# Tuning a minibinder against a bacterial protein-tyrosine-phosphatase

The target is a bacterial protein-tyrosine-phosphatase: MNKSPIRILFVCLGNICRSPLGEGIFKQLIREQGLEDRFVVDSAGTAGYHTGSLPDPGSRRAAQRRGYSIDDQRARQISSKDLEEFDYVIAMDRSNRRNIERLGKGTAKLLLLREFDPELRTEESDFDVPDPWSLGDDAFEETYMIIERSCRKLLHMLIDRHGLRIDRQN

The starting minibinder is: SDREELERLIREAKDKVEEYAKAGDKEKAAEVLYTYHRKAQEYGEYIDQGELDELGRNAYDRAGL

This is the structural model for those sequences.
Amino acid sequence: MNKSPIRILFVCLGNICRSPLGEGIFKQLIREQGLEDRFVVDSAGTAGYHTGSLPDPGSRRAAQRRGYSIDDQRARQISSKDLEEFDYVIAMDRSNRRNIERLGKGTAKLLLLREFDPELRTEESDFDVPDPWSLGDDAFEETYMIIERSCRKLLHMLIDRHGLRIDRQN
Amino acid sequence: SDREELERLIREAKDKVEEYAKAGDKEKAAEVLYTYHRKAQEYGEYIDQGELDELGRNAYDRAGL
Repeated sequence: MNKSPIRILFVCLGNICRSPLGEGIFKQLIREQGLEDRFVVDSAGTAGYHTGSLPDPGSRRAAQRRGYSIDDQRARQISSKDLEEFDYVIAMDRSNRRNIERLGKGTAKLLLLREFDPELRTEESDFDVPDPWSLGDDAFEETYMIIERSCRKLLHMLIDRHGLRIDRQN
Repeated sequence: SDREELERLIREAKDKVEEYAKAGDKEKAAEVLYTYHRKAQEYGEYIDQGELDELGRNAYDRAGL
């Protein structure tokens, strides 16, 4: 029986700092779980300013420090078509969410990534993933860690919701 | 005021975007737009994505980029 993959789109402002890391980190996590064939993972920006650009050097360095590359990614702008083609659209902050909502209604479930951050403890917490652009490697590291722990919980939720079988063997 | 400062910043951004586009430097023009967007967000203001995208697109078109 053929199973359609779960389609996930990470979205930030420019698609050069945060959403490229969301895409890269999630790809690493599904690889660790033997679930690569169960997902299609992509990223986009709400603005088109950087279309065609590589991820920011800070994000590329953060991935490289963990032994993988995101240099094959190119920035693109989200469109209303994405809201029909993806099962989940994952906004990095509330401004991203608002701009995605202005594209219109689609079938995708729109989620705010940091709502999955286990280190946030209140309903009133700021669920924005900080934008590290031009702030140096320490800011990129903080952003990376927030995205990673949020993505781990997001993946756990998706595994449970969709009944995915986890390959736990070697 | 915050509104007056944002109006100043967008005027500066428009000039710089045009200058970089004329120089063929689409990447620096994109950085100017992104910088303005981030500064406006710091004031807690809603950003009209369509207007900023159009500003960049028009400057690039005029420069043949």

All structures and outcomes here are computed predictions, not measurements.

## Trial 1

The binder's substitutions are Arg38 to Glu, Tyr46 to Glu and Asp53 to Glu. On the target, Arg38 forms a salt bridge with Asp131, Tyr46 rests against Arg102, and Asp53 hydrogen-bonds to Gln77 and the Gly48 backbone.

Predicted affinity diminishes versus the starting design, which remains the current lead. The variant has no reliable placement, but Glu38 could plausibly repel target Asp131.

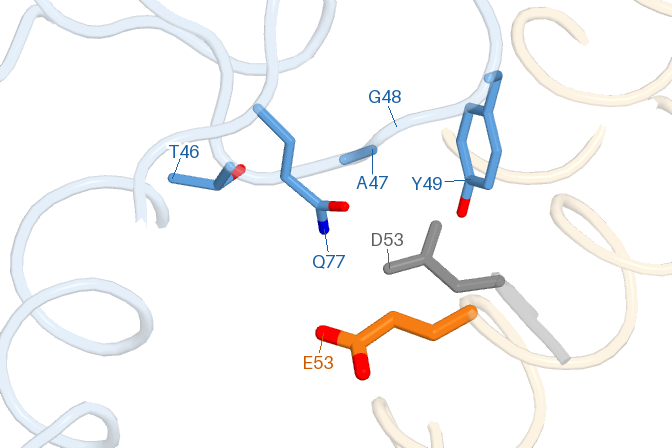
Asp53 to Glu, overlaid on the earlier pose near target Gly48 and Gln77, with the old side chain gray, the new one orange and target residues blue. Throughout, dashed lines are the polar contacts of just the one model drawn; the description keeps to bonds found in a majority of the models.

## Trial 2

Binder Ala30 goes to Leu, Tyr46 to Phe and Leu52 to Lys. Ala30 and Leu52 both touch target Tyr49, while Tyr46 meets target Arg102.

The model expects binding to fall. The pose is uncertain, though crowding or added charge beside the target's Tyr49 ring may contribute.

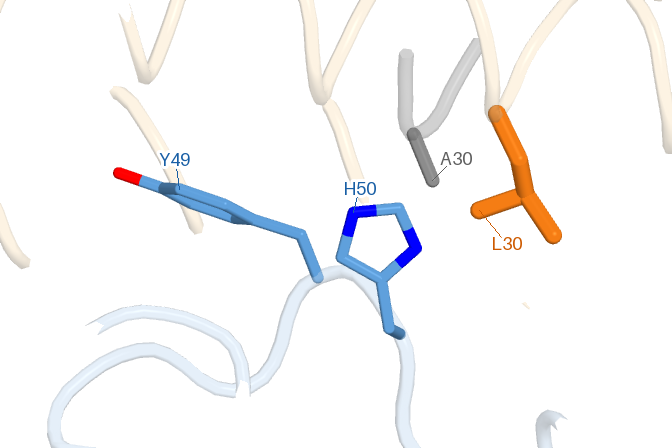
Ala30 to Leu, overlaid on the earlier pose beside target Tyr49 and His50.

## Trial 3

Next come binder Leu33 to Phe, Tyr34 to Leu and Gln49 to Leu. Leu33 touches target Tyr49, and Gln49 touches target Ala47 and Asn99. Tyr34 nestles among the target's Leu13, Tyr49 and Trp133 and hydrogen-bonds to its Asp131.

In silico, affinity declines relative to the current lead. With no dependable pose, the cause stays open.

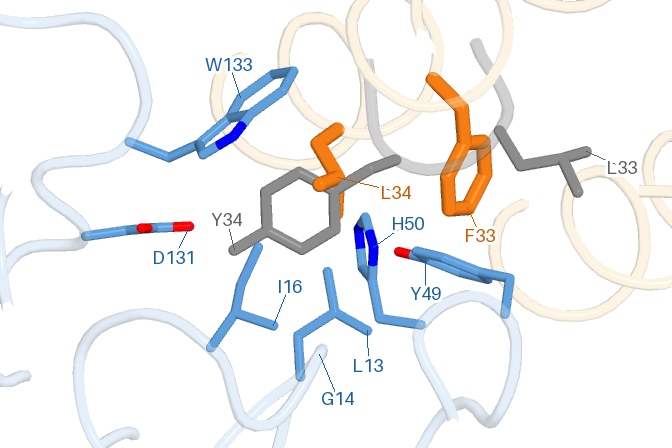
Tyr34 to Leu and Leu33 to Phe, with target Leu13, Tyr49 and Trp133.

## Trial 4

Binder Tyr34 goes to Ser, Tyr46 to Gln and Gln49 to Asn. The originals contact the target around Trp133, Arg102 and Ala47, respectively.

Predicted affinity drops, and the binder cannot be placed with confidence. Serine may be too small to cover the hydrophobic surface under Tyr34.

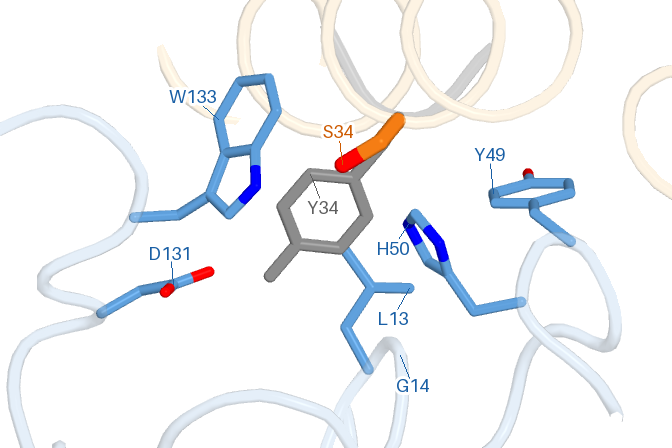
Tyr34 to Ser, overlaid on the earlier pose near target Leu13 and Trp133.

## Trial 5

Binder Ala30, against target Tyr49, changes to Glu. Asp53, bonded to target Gly48 and Gln77, changes to Gly.

Binding is expected to weaken, and no clear pose emerges. Glycine offers no side-chain hydrogen bonds and tends to loosen helices, which could matter here.

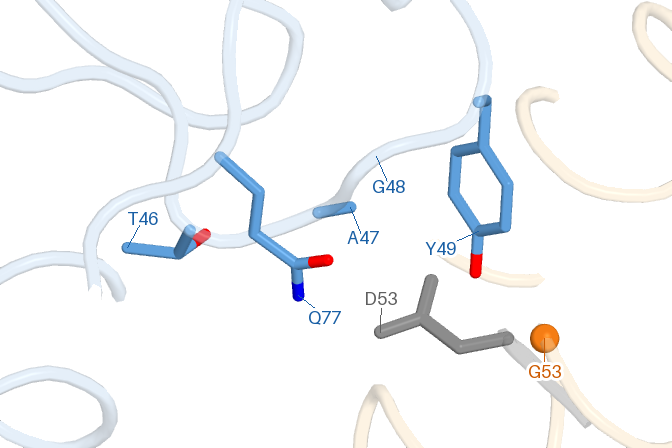
Asp53 to Gly, near target Gly48 and Gln77.

## Trial 6

The substitutions are Leu33 to Tyr and Tyr34 to Met, neighbors on the binder's second helix that both touch target Tyr49.

Computed affinity falls below the current lead's. The pose is unresolved, so neither substitution can be singled out.

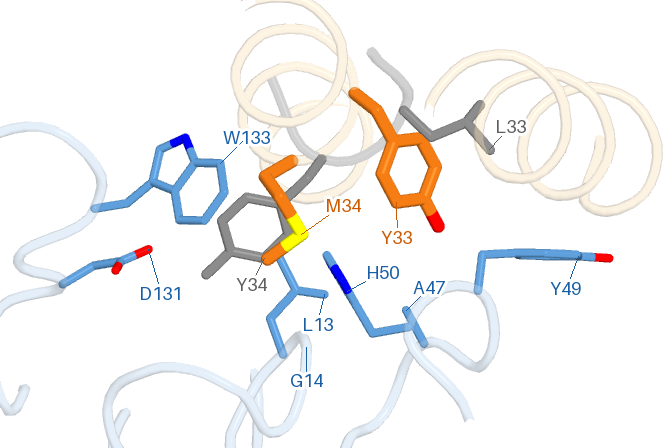
Tyr34 to Met and Leu33 to Tyr, with target Leu13, Tyr49 and Trp133.

## Trial 7

In the binder's loop, Tyr46 goes to His and Ile47 to Tyr; in its third helix, Asp53 goes to Gln. On the target, Tyr46 meets Arg102, Ile47 grazes Asn99, and Asp53 bonds to Gly48 and Gln77.

Predicted affinity is diminished. There are no trustworthy contacts to explain why.

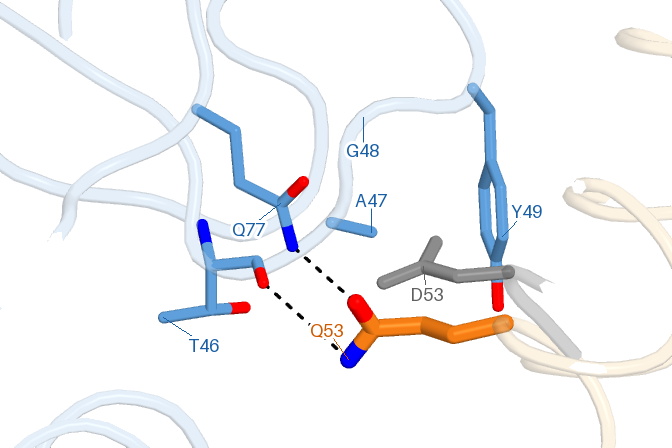
Asp53 to Gln, beside target Gly48 and Gln77.

## Trial 8

Binder Thr35 goes to Tyr, His37 to Val and Asp53 to Trp. Thr35 brushes target Trp133, His37 touches target Leu13 and hydrogen-bonds to target Tyr49, and Asp53 bonds to target Gly48 and Gln77.

The model expects weaker binding and settles on no pose. Valine cannot reproduce histidine's hydrogen bond, and tryptophan may be too bulky at position 53.

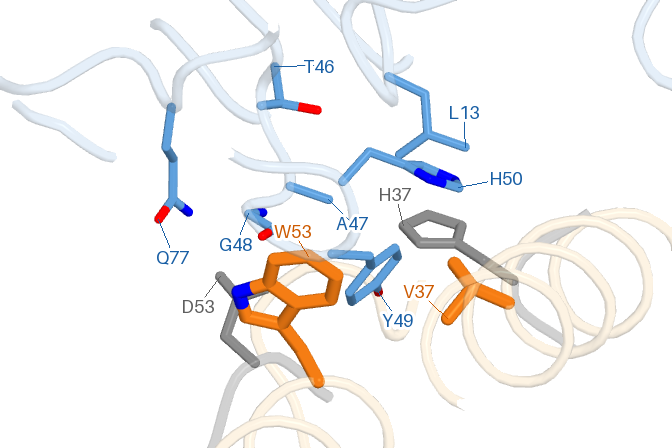
Asp53 to Trp and His37 to Val, overlaid on the earlier pose near target Leu13, Tyr49 and Gln77.

## Trial 9

Binder Thr35, at the edge of target Trp133, becomes Met. His37, against target Leu13 and Tyr49, becomes Trp.

In silico, affinity declines, and the placement is doubtful. Both variants at position 37 fare worse, hinting that histidine's size and polarity suit it, though neither isolates the effect.

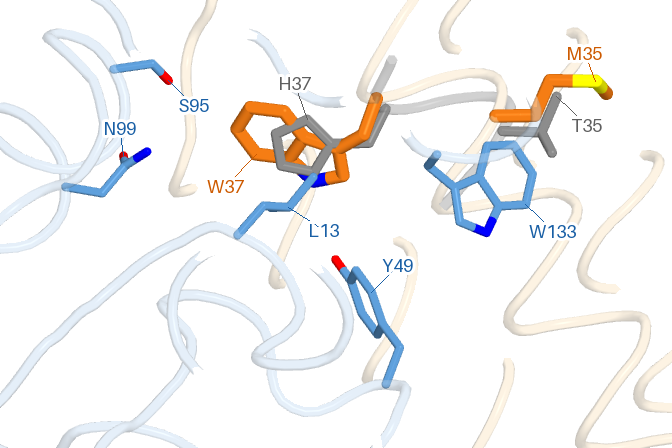
His37 to Trp and Thr35 to Met, with target Leu13, Tyr49 and Trp133.

## Trial 10

Binder Glu31 goes to Val and Tyr60 to Phe. Glu31 lies against target Trp133, and Tyr60 lightly touches target Tyr49.

Predicted affinity is lower, without a convincing pose. Both substitutions remove polar groups, so lost hydrogen-bonding capacity is one possible reason.

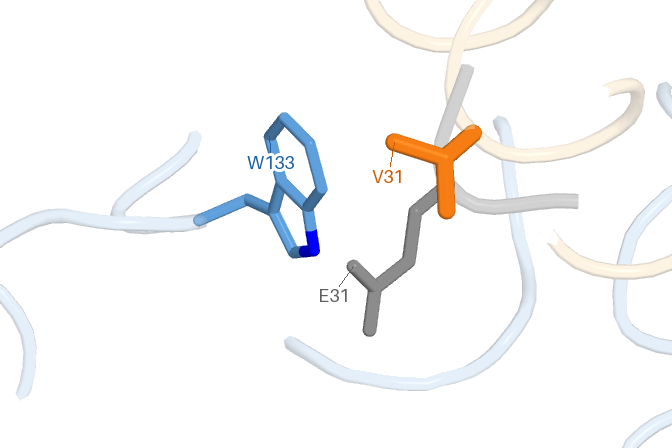
Glu31 to Val, beside target Trp133.

## Trial 11

Binder Leu33, on target Tyr49, changes to Asn. Arg38, paired with target Asp131, changes to His.

Binding is expected to fall. The pose is unreliable, but asparagine is a poor stand-in for a hydrophobic contact, and mostly neutral histidine is unlikely to sustain a salt bridge.

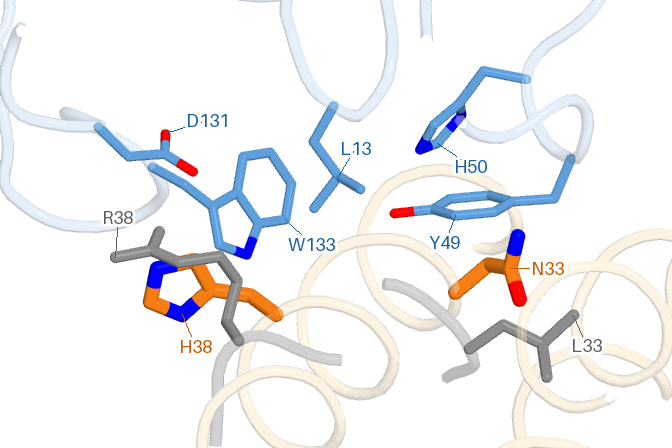
Arg38 to His and Leu33 to Asn, with target Tyr49 and Asp131.

## Trial 12

The binder's second helix takes Lys26 to Arg, Glu31 to Asp and Arg38 to Lys. Lys26 has no consistent target contact, Glu31 touches target Trp133, and Arg38 pairs with target Asp131.

In silico, affinity improves greatly, and this variant becomes the current lead. Arg26 hydrogen-bonds to the target's Thr51 backbone. Asp31 bonds to target His50 while still touching Trp133, and Lys38 keeps the salt bridge. Binder Tyr34 also gains contact with target His50, while binder Gln49 leaves target Asn99.

Every charge is preserved, so the gain probably comes from side-chain reach and shape that better suit the target's His50–Thr51 loop. The substitutions share the credit.

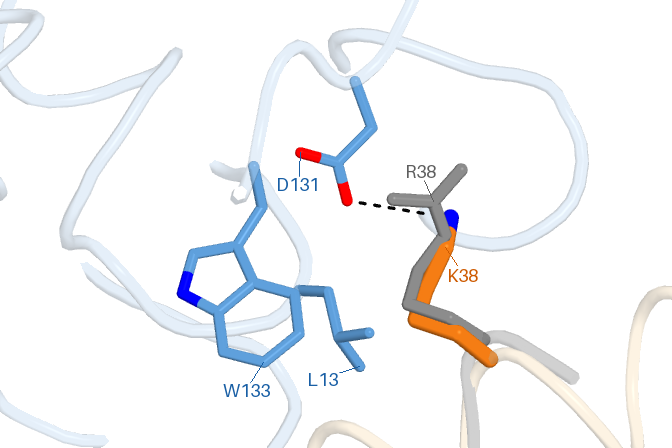
Arg38 to Lys, with target Leu13, Asp131 and Trp133.

## Trial 13

Binder Glu27 goes to Arg and Lys38 to Asn. Glu27 skims target His50 and Ser53, while Lys38 pairs with target Asp131.

Predicted affinity drops sharply versus the current lead, and the pose is uncertain. Losing the positive charge opposite target Asp131 may hurt, as may the charge reversal at binder position 27.

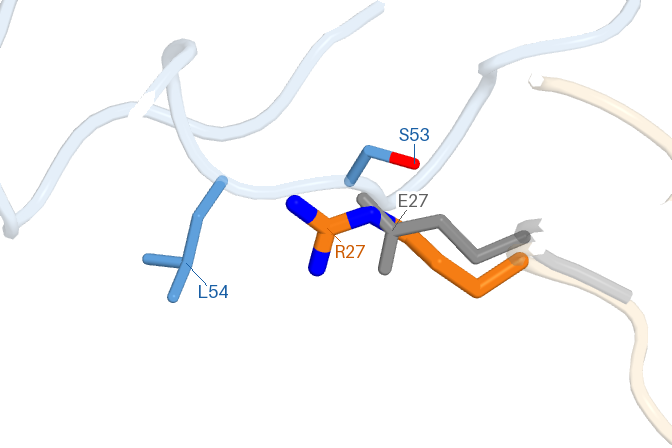
Glu27 to Arg, overlaid on the earlier pose near target Ser53 and Leu54.

## Trial 14

Binder Glu27, near target His50 and Ser53, again goes to Arg. Asp53, bonded to target Gly48 and Gln77, goes to Tyr.

The model expects binding to fall steeply and finds no credible placement. Arg27 is common to this loss and the last, although a large ring at position 53 is also suspect.

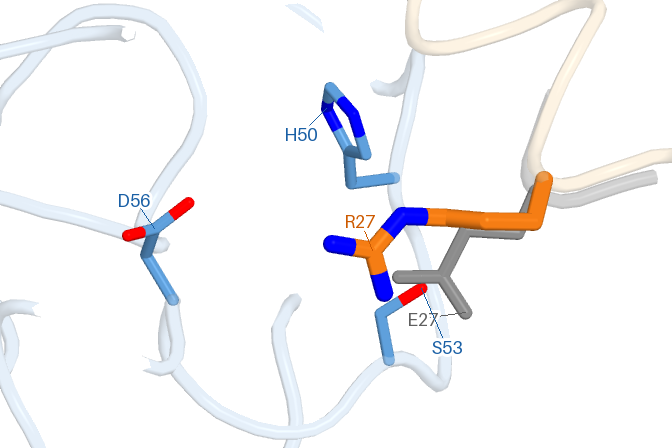
Glu27 to Arg, with target His50, Ser53 and Asp56.

## Trial 15

Binder Glu27 to Arg now accompanies Ala30 to His and Tyr34 to Asp. Glu27 grazes target His50 and Ser53, Ala30 touches target Tyr49 and His50, and Tyr34 contacts the target's Leu13, Tyr49, His50, Asp131 and Trp133.

Computed affinity declines heavily, and the binder adopts a different pose. His30 and Asp34 make no lasting contact, and Arg27 sits near the like-charged target Arg94. A short acid probably suits neither the hydrophobic patch nor the neighboring target Asp131.

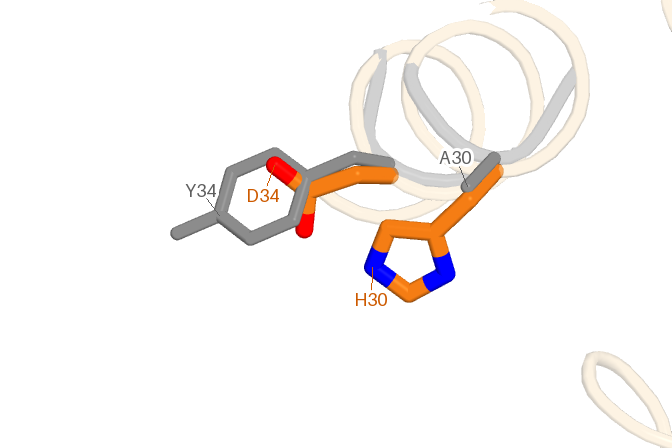
Tyr34 to Asp and Ala30 to His, with the old binder overlaid on the new pose and no target residue near enough to draw.

## Trial 16

Binder Tyr34 goes to Met, Thr35 to Leu and Tyr46 to Glu. Tyr34 covers the target's Leu13–Trp133 patch and bonds to its Asp131, Thr35 brushes target Trp133, and Tyr46 touches and hydrogen-bonds to target Arg102.

Predicted affinity is roughly retained, and the current lead stays. Met34 still touches target Leu13, His50 and Trp133, but loses Tyr49 and the Asp131 bond. Leu35 and Glu46 only graze their partners. Binder His37 settles against target Tyr49, and Lys38 shifts its packing from target Asp131 to Trp133.

Hydrophobic coverage at position 34 seems to matter more than the hydroxyl. Methionine's weaker showing in trial 6 may reflect the accompanying Tyr33 or the older background.

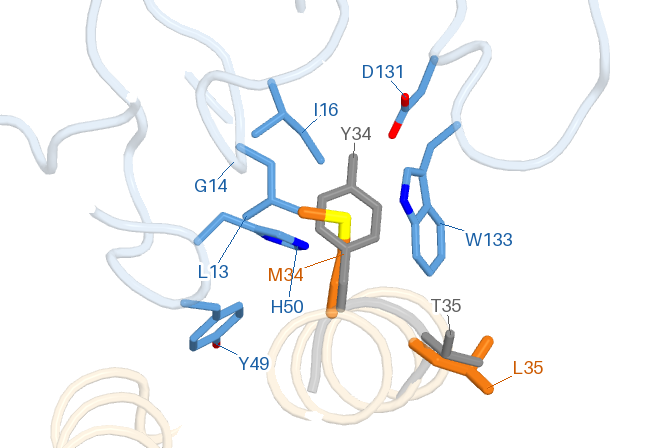
Tyr34 to Met and Thr35 to Leu, with target Leu13, His50 and Trp133.

## Trial 17

Binder Glu27, near target His50 and Ser53, becomes Thr. Gln41, hydrogen-bonded to target Ser95, becomes Trp.

The model expects much weaker binding. Thr27 loses touch with the target, Trp41 leans on Ser95 without the bond, and binder Gln49 regains target Asn99. The lost bond may be costly, but every variant that replaces Glu27 fares far worse, so that acid may matter more than its light contacts suggest.

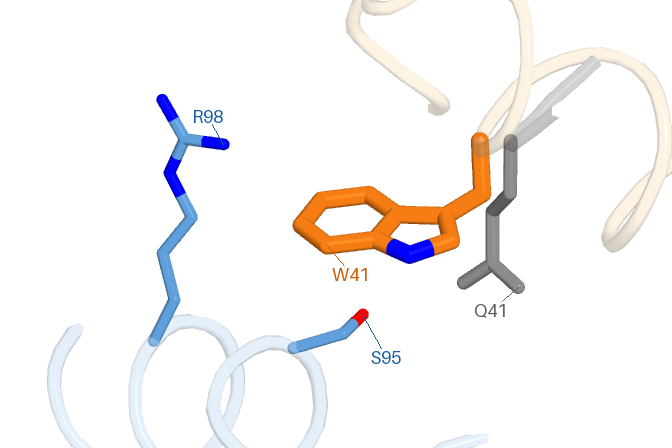
Gln41 to Trp, with target Ser95 and Arg98.

## Trial 18

Binder Ala40 goes to Ile and Gln49 to Phe. Ala40 has no regular target contact, while Gln49 touches target Thr46 and Ala47 and bonds to the Thr46 backbone.

In silico, affinity improves, making this the current lead. Ile40 stays clear of the target, and Phe49 only brushes target Tyr49. That target ring gains packing from binder His37 and loses it from Tyr34, while Lys38 keeps its salt bridge with less packing.

These contacts do not explain the gain. The larger hydrophobic side chains might steady the binder's own helices.

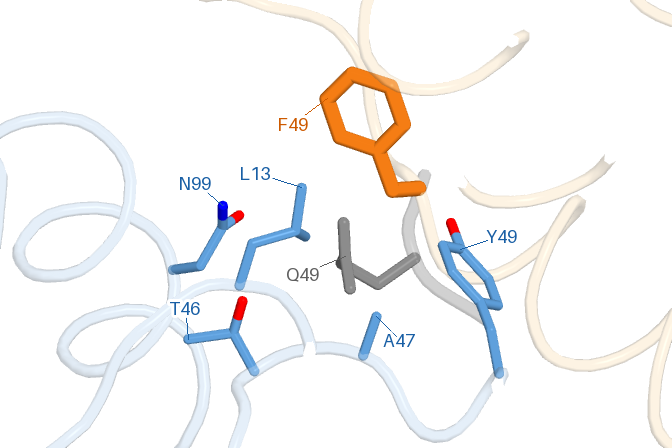
Gln49 to Phe, with target Thr46, Ala47 and Tyr49.

## Trial 19

Binder Glu45, a loop residue against target Arg98, goes to Asp. Asp53, bonded to target Gly48 and Gln77, goes to Gln.

Predicted affinity holds about level, so neither substitution is kept. Asp45 stays against Arg98 and adds a backbone hydrogen bond. Gln53 keeps the Gln77 bond and trades the Gly48 bond for contact with target Ala47 and Tyr49. These exchanges may cancel, and position 53 apparently need not be charged in this background.

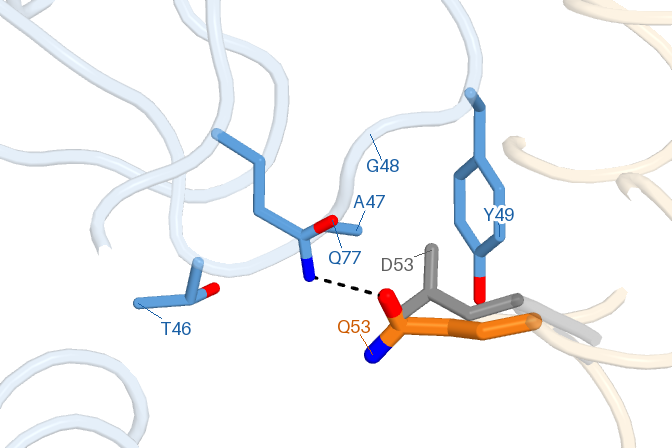
Asp53 to Gln, with target Ala47, Tyr49 and Gln77.

## What this target wants

The best design comes from trial 18 and carries Lys26 to Arg, Glu31 to Asp, Arg38 to Lys, Ala40 to Ile and Gln49 to Phe. It has a confidently modelled interface and is predicted to bind far better than the start.

Its sequence is: SDREELERLIREAKDKVEEYAKAGDREKAADVLYTYHKKIQEYGEYIDFGELDELGRNAYDRAGL

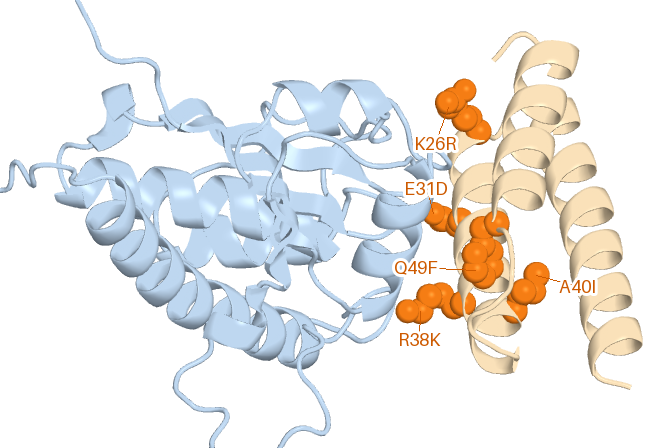
The final complex, with the target pale blue, the binder pale orange and the substituted side chains as orange spheres.

The predictions favor surrounding target Tyr49 with a small Ala30, hydrophobic Leu33 and Leu52, and hydrogen-bonding His37 and Tyr60. Binder position 34 suits a large hydrophobic side chain, Tyr or in some settings Met, over target Leu13 and Trp133.

Polar partners complete the fit: Arg26 for the target's Thr51 backbone, Asp31 for its His50, Lys38 for its Asp131, Gln41 for its Ser95, an acid at 45 beside its Arg98, and Asp or possibly Gln at 53 for its Gln77. Ile40 and Phe49 are favored as a pair, despite little target contact.

The predictions argue against losing the positive charge at binder position 38, replacing Glu27 or His37, placing a small polar residue at 34, or putting bulky rings at 41 or 53. Because every trial combines substitutions, each warning remains an inference.